Mutations in a nanobody against phosphoribosyl-ATP pyrophosphatase

The target was phosphoribosyl-ATP pyrophosphatase, an enzyme of histidine biosynthesis. The site was mostly helical and comprised a group of tyrosines beside a loop, a row of lysines and an acidic patch.

Target sequence: MLNDLYEEIKKRKEQPKEGSYTNYLFEKGLDKILKKVGEETTEVIIASKNNNQELVNEVADLTYHLLVLLAEKNVSLSSVQAELERREGKLSTTRDRKEIDEL

Starting nanobody sequence: EVQLVESGGRLVRTGGSLRLSCAASGFTHGIVEMGWFRQAPGKEREVVAAIDDFGDSTWHADSVKGRFTISRDNAKNTVYLQMNSLKPEDTAVYYCAAEVIIRSYYELTYYWGQGTQVTVSS

Predicted complex (target, then binder):
Amino acid sequence: MLNDLYEEIKKRKEQPKEGSYTNYLFEKGLDKILKKVGEETTEVIIASKNNNQELVNEVADLTYHLLVLLAEKNVSLSSVQAELERREGKLSTTRDRKEIDEL
Amino acid sequence: EVQLVESGGRLVRTGGSLRLSCAASGFTHGIVEMGWFRQAPGKEREVVAAIDDFGDSTWHADSVKGRFTISRDNAKNTVYLQMNSLKPEDTAVYYCAAEVIIRSYYELTYYWGQGTQVTVSS
């Protein structure tokens, strides 16, 4: 669950732990985190042309680093979710919302 | 399995130069830092130089500044130590080390190479 992962990332920021990669990223700061996001984005692009399991792995890696970025900037994951829901509501003119959620 | 393979250690004269290399393989999530340590007979192992995963940040011990330079080839996951103006006190076993991401981004740990002997004669 992305919410659970985000909360764990925030916990590492507030309660640092020696040997934690998450804490390494926060200690290095925004520029390092941004470089990792760029690197993982490139890996997603490459994986898309290779195979689906590699794509799953690289998308997961990118997602993790995006959550670290949100935490570094003190931007809640719920803010991103709310923005996506706002867009869905404007594009969903005739759909039953319950049927969409069941997918 | 993560493996670090050093090469390049040998006997050289005082004032000479030598280049060490260390190739890393077998990691799954990445290496955040690599470096060189050395251990002279009867002394504790000491850090000589370090470089981060993108090559943006380097560090050198005061005892080797201006003489040794760490660098990396990002495409090959290989780190180099260029050693110039060598002195007898640089005689040591030189070890490559890497700090590696394990357990799916939860933890960092160190891996070490086997060491390569550098001997500087008068």
């Amino acid at each position: 669950m992305l919410n659970d992962l985000y909360e764990e990332i925030k916990k590492r920021k507030e309660q640092p732990k020696e040997g934690s990669y998450t804490n390494y990223l926060f200690e290095k700061g925004l520029d390092k985190i941004l470089k990792k996001v760029g690197e993982e984005t490139t890996e997603v692009i490459i994986a898309s042309k290779n195979n689906n399991q590699e794509l799953v792995n690289e998308v997961a890696d990118l997602t993790y680093h995006l959550l670290v970025l949100l935490a570094e900037k003190n931007v809640s994951l719920s803010s991103v979710q709310a923005e996506l829901e706002r867009r869905e509501g404007k594009l969903s003119t005739t759909r039953d919302r319950k049927e969409i959620d069941e997918l | 399995e993560v493996q670090l393979v050093e090469s390049g250690g040998r006997l050289v004269r005082t004032g000479g130069s030598l280049r060490l290399s260390c190739a890393a393989s077998g990691f799954t999530h990445g290496i955040v830092e690599m470096g060189w340590f050395r251990q002279a007979p009867g002394k504790e192992r000491e850090v000589v130089a370090a470089i981060d995963d993108f090559g943006d940040s380097t560090w050198h011990a005061d005892s080797v500044k201006g003489r040794f330079t760490i660098s990396r080839d990002n495409a090959k996951n290989t780190v180099y130590l260029q050693m110039n103006s060598l002195k007898p006190e640089d005689t040591a076993v030189y070890y490559c080390a890497a700090e590696v991401i394990i357990r799916s981004y939860y933890e960092l740990t160190y891996y070490w190479g086997q060491g390569t002997q550098v001997t500087v004669s008068s």

No experimental data stand behind the structures or binding outcomes; all are predictions. Residues are numbered sequentially along each chain, not by an antibody scheme.

In the starting binder, Val32 of CDR1 and Ile101, Tyr105 and Leu108 of CDR3 gathered around target Tyr21. In CDR2, Asp52, Asp53 and Asp56 paired with target lysines, and Phe54 lay along the same helix. Each round mutated the best design so far, termed the template.

1. His29Lys/Ser57Asp/Ile101Val increased predicted affinity. Binder positions 29 and 57, previously without stable contacts, formed salt bridges to target Glu43 and Lys28, respectively, while Val101 still touched target Tyr21. Binder Glu33 also reached target Tyr24, and binder Arg103 engaged target Glu58 and Asp61. Better charge matching was a plausible cause, although no mutation was tested alone. All three were carried forward.

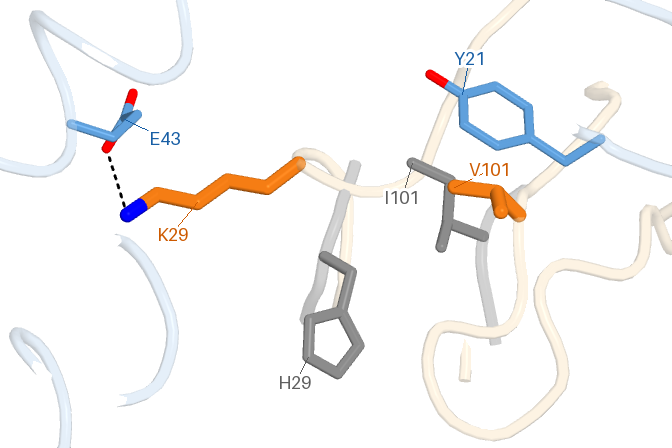
His29Lys and Ile101Val near target Tyr21 and Glu43, with the old binder laid onto the new pose (old side chains gray, new ones orange, target residues blue). These views use one predicted model apiece and draw its polar contacts as dashes; a bond that most other predictions lack is treated as absent in the text.

2. When introduced into the template, Val32Tyr severely impaired modelled binding. The valine had rested against target Tyr21 and Tyr24, with a backbone hydrogen bond to the latter. The variant could not be placed reliably, so crowding by the larger ring remained an inference. Valine was retained.

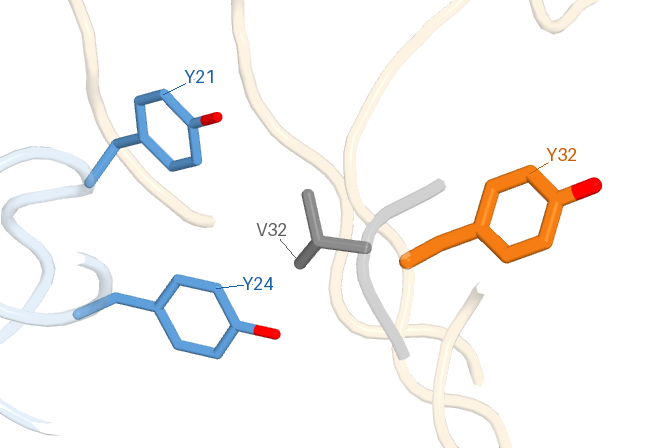
Val32Tyr with target Tyr21 and Tyr24.

3. Val32Ile was tried, and predicted binding held about steady. Isoleucine still lay against both target tyrosines, suggesting room for one more methyl group, but lacked the backbone hydrogen bond. Binder Glu33 gained a hydrogen bond to target Tyr24, while binder Arg103 lost its bridge to target Glu58. The template was unchanged.

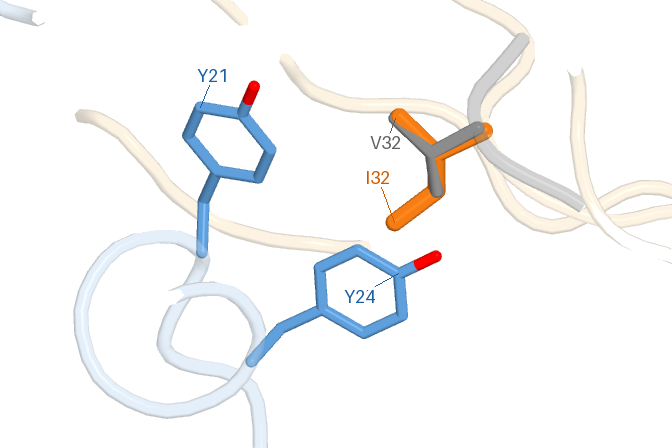
Val32Ile with target Tyr21 and Tyr24.

4. Arg103His made little difference to computed binding. The CDR3 arginine had formed salt bridges with target Glu58 and Asp61, whereas histidine only grazed Asp61. These bridges apparently contributed little, as is common when water competes for charged groups. The mutation was not adopted.

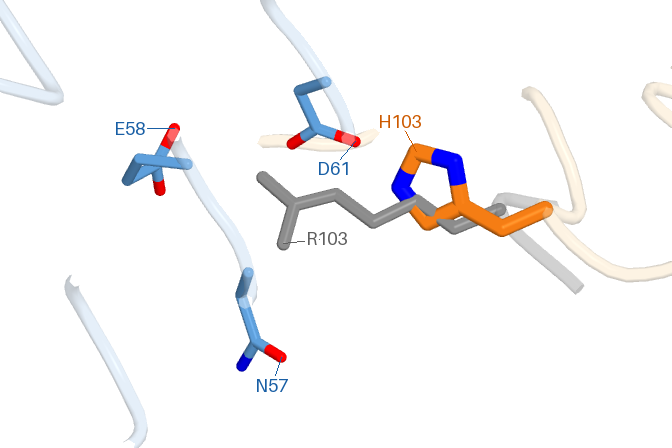
Arg103His beside target Asn57, Glu58 and Asp61.

5. With Glu33Arg/Tyr106Arg/Glu107Asp, the binder ranked below the template in predicted binding. Arg33 stayed against target Tyr24 but gave up the glutamate's salt bridge to target Lys28. In CDR3, Arg106 kept a backbone hydrogen bond to target Tyr21 but traded ring packing on target Tyr21 and Tyr64 for a bridge to target Glu8. Binder position 107 remained peripheral. Either arginine could have been costly, and the set was discarded.

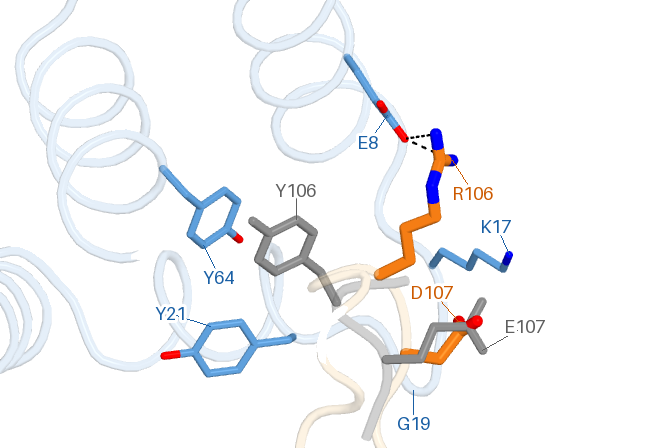
Tyr106Arg and Glu107Asp with target Glu8, Lys17, Gly19, Tyr21 and Tyr64.

6. The Tyr106Asn variant lost predicted affinity. Asparagine hydrogen-bonded to target Glu8 and Ser20 and touched target Arg12, but the backbone bond to target Tyr21 and the packing against that residue and target Tyr64 disappeared. Polar contacts seemed a poor substitute for a ring among tyrosines, and binder Tyr106 stayed.

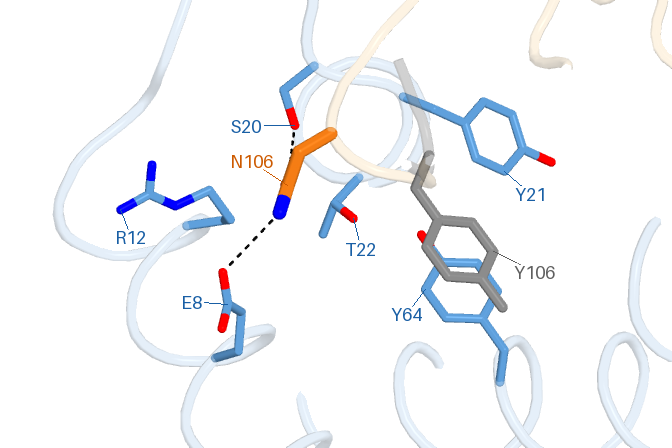
Tyr106Asn among target Glu8, Arg12, Ser20, Tyr21 and Tyr64.

7. With Asp56Gly, expected affinity decreased sharply. The CDR2 salt bridge to target Lys35 vanished, as did the contacts of binder Asp57 with target Lys28 and binder Glu33 with target Tyr24. Besides removing a charge, glycine may have loosened the loop facing the lysines. The mutation was dropped.

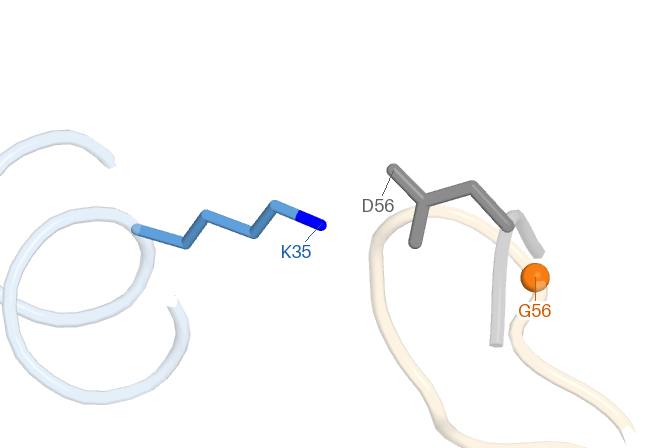
Asp56Gly with target Lys35.

8. Introducing Glu99Leu improved modelled binding. Neither residue at this CDR3 position made a lasting target contact, although binder Glu33 gained a hydrogen bond to target Tyr24. The benefit was presumably indirect, perhaps through better support of the binding loops by an uncharged side chain. Leu99 entered the template.

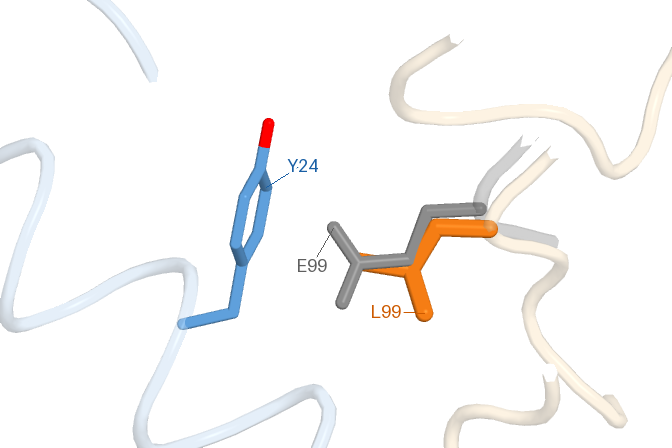
Glu99Leu with target Tyr24.

9. Asp53Glu was tried, and computed binding stayed roughly level. The CDR2 aspartate had bridged target Lys32 and Lys36; the longer glutamate held only Lys36 and remained near the like charge of target Glu39. Binder Val32 also lost its backbone bond to target Tyr24. Either acid appeared acceptable, and aspartate was kept.

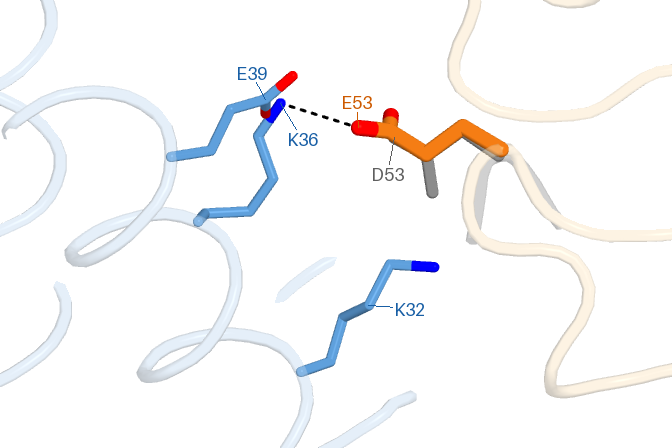
Asp53Glu near target Lys32, Lys36 and Glu39.

10. Lys29Pro/Phe54Asp/Leu108Met was predicted to impair binding. Proline removed the salt bridge to target Glu43. Asp54 paired with target Lys35 but surrendered the phenylalanine's broad contact with target Lys32, Lys35, Lys36 and Glu39, whose aliphatic stems can support a ring. Met108 preserved the leucine's contacts except that with target Ser20. The individual costs could not be separated, and none of the three was retained.

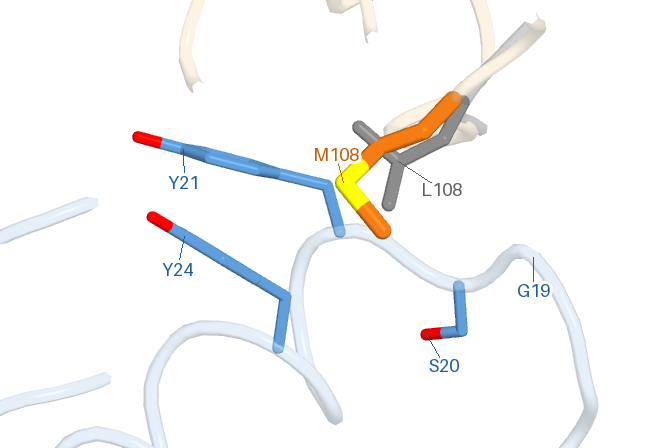
Leu108Met against target Gly19, Ser20, Tyr21 and Tyr24.

11. With Val32Trp/Asp56Tyr/Val101Tyr, predicted binding fell far below that of the template. Both valines had touched target Tyr21, and the aspartate had paired with target Lys35. No dependable pose emerged for the variant. Crowding and a lost charge would fit rounds 2 and 7, but neither could be confirmed. The template stood.

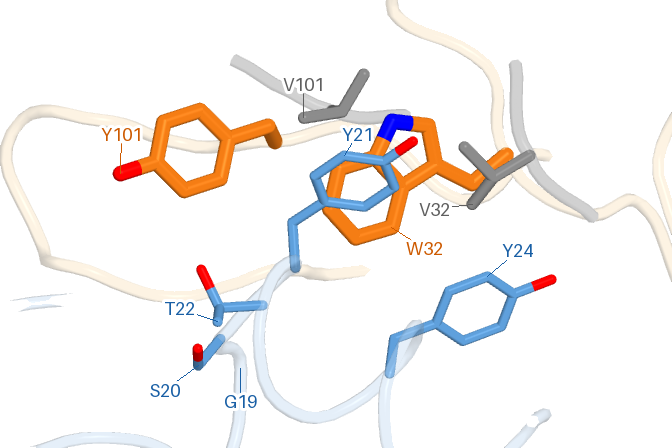
Val32Trp and Val101Tyr laid onto the earlier design's pose, near target Tyr21 and Tyr24.

12. The Tyr105Ser variant gained predicted affinity. Although this CDR3 tyrosine had contacted the target in the starting design, it had no persistent partner in the template, and neither did serine. Binder Arg103 ceased to pack against target Asp61. The contacts did not explain the gain. Ser105 was carried forward.

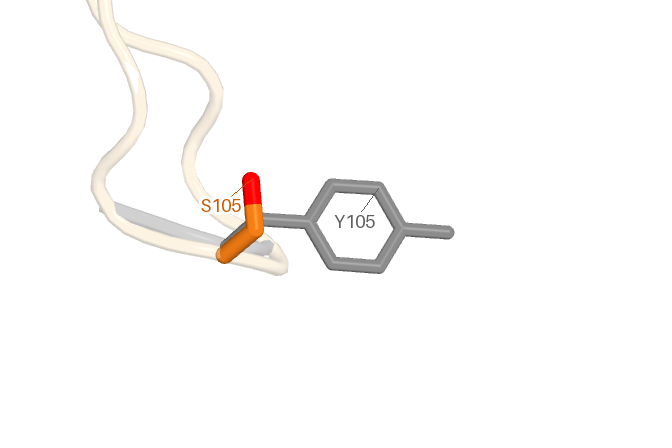
Tyr105Ser, with no target residue close enough to be drawn.

13. Following Val101Gly, computed affinity decreased steeply. Glycine scarcely reached target Tyr21, against which valine had packed. New contacts from binder Ile102 and Arg103 to target Asp61 and Asn57, respectively, did not compensate, suggesting that the tyrosine needed a nonpolar side chain beside it. Valine remained.

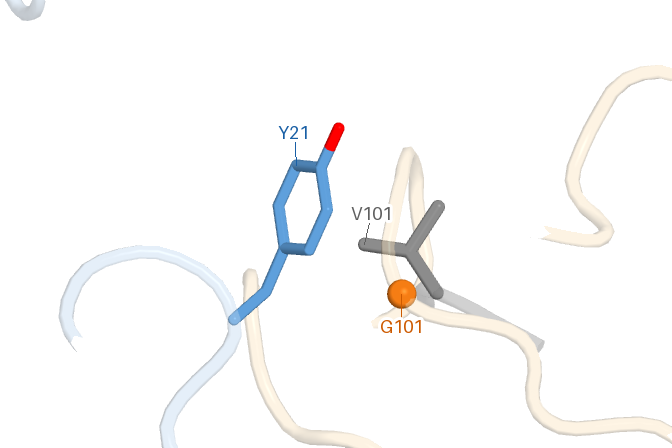
Val101Gly with target Tyr21.

14. When introduced into the template, Glu33Gly impaired predicted binding. The CDR1 glutamate had lain against target Tyr24, hydrogen-bonded to it and formed a salt bridge with target Lys28. Glycine kept none of these interactions, which probably accounted for the loss, and it was not adopted.

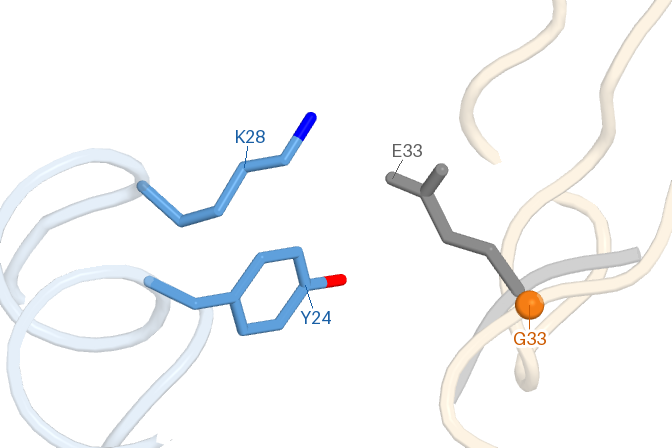
Glu33Gly with target Tyr24 and Lys28.

15. Asp52Glu/Asp56Tyr/Tyr106Arg was tried, and modelled binding dropped greatly. The acid at binder position 52 switched from target Lys32 to Lys28, and Tyr56 merely brushed target Lys35, the aspartate's former partner. Binder Asp53 and Phe54 also lost lysine contacts. Arg106 bridged to target Asp61 and kept its backbone bond to target Tyr21 but no longer packed against it. Disruption of CDR2 and loss of the CDR3 ring may both have contributed. The set was rejected.

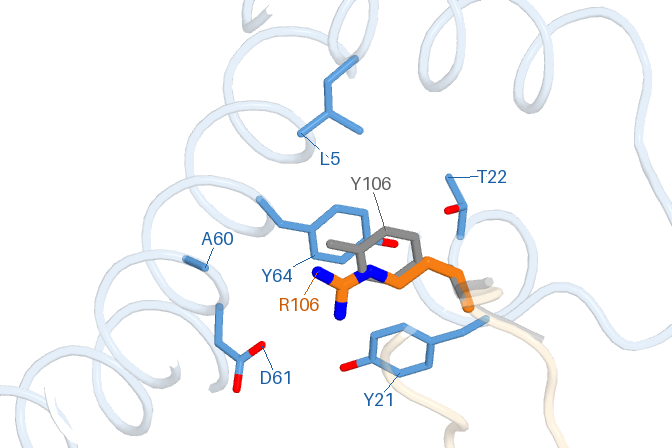
Tyr106Arg among target Leu5, Tyr21, Asp61 and Tyr64.

16. Lys29Arg made no appreciable difference to predicted binding. In this template, the lysine bridged target Glu40, Glu58 and Asp61; arginine bridged target Glu40, Glu43 and Glu58. The broad acidic patch seemed to accept either cation, and lysine was kept.

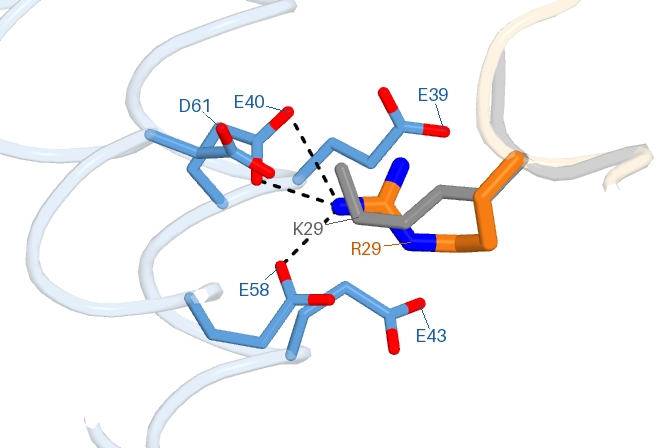
Lys29Arg near target Glu40, Glu43, Glu58 and Asp61.

The best design was the template from round 12, carrying His29Lys/Ser57Asp/Glu99Leu/Ile101Val/Tyr105Ser. It ranked far above the start in predicted binding, and its interface was modelled with moderate confidence.

Final sequence: EVQLVESGGRLVRTGGSLRLSCAASGFTKGIVEMGWFRQAPGKEREVVAAIDDFGDDTWHADSVKGRFTISRDNAKNTVYLQMNSLKPEDTAVYYCAALVVIRSSYELTYYWGQGTQVTVSS

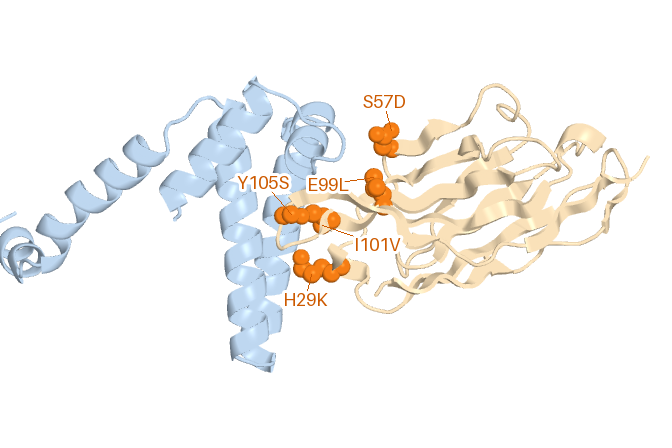
The final complex, with the target pale blue, the binder pale orange and side chains that differ from the start as orange spheres.

Against target Tyr21 and Tyr24, the predictions favored aliphatic binder residues: valine or isoleucine at 32 and valine at 101. Binder Tyr106 and Leu108 added packing and backbone hydrogen bonds to target Tyr21 and Gly19, respectively. Opposite the target lysines, they favored acids, most clearly binder Glu33 and Asp56. Acids at 52, 53 and 57 and the Phe54 ring completed that face, although their separate contributions were not established. Lysine or arginine at binder position 29 suited the acidic patch, and Leu99 and Ser105 were preferred despite lacking stable target contacts.

The predictions disfavored an aromatic ring at binder position 32, glycine at 33, 56 or 101, and exchanging the Tyr106 ring for polar contacts.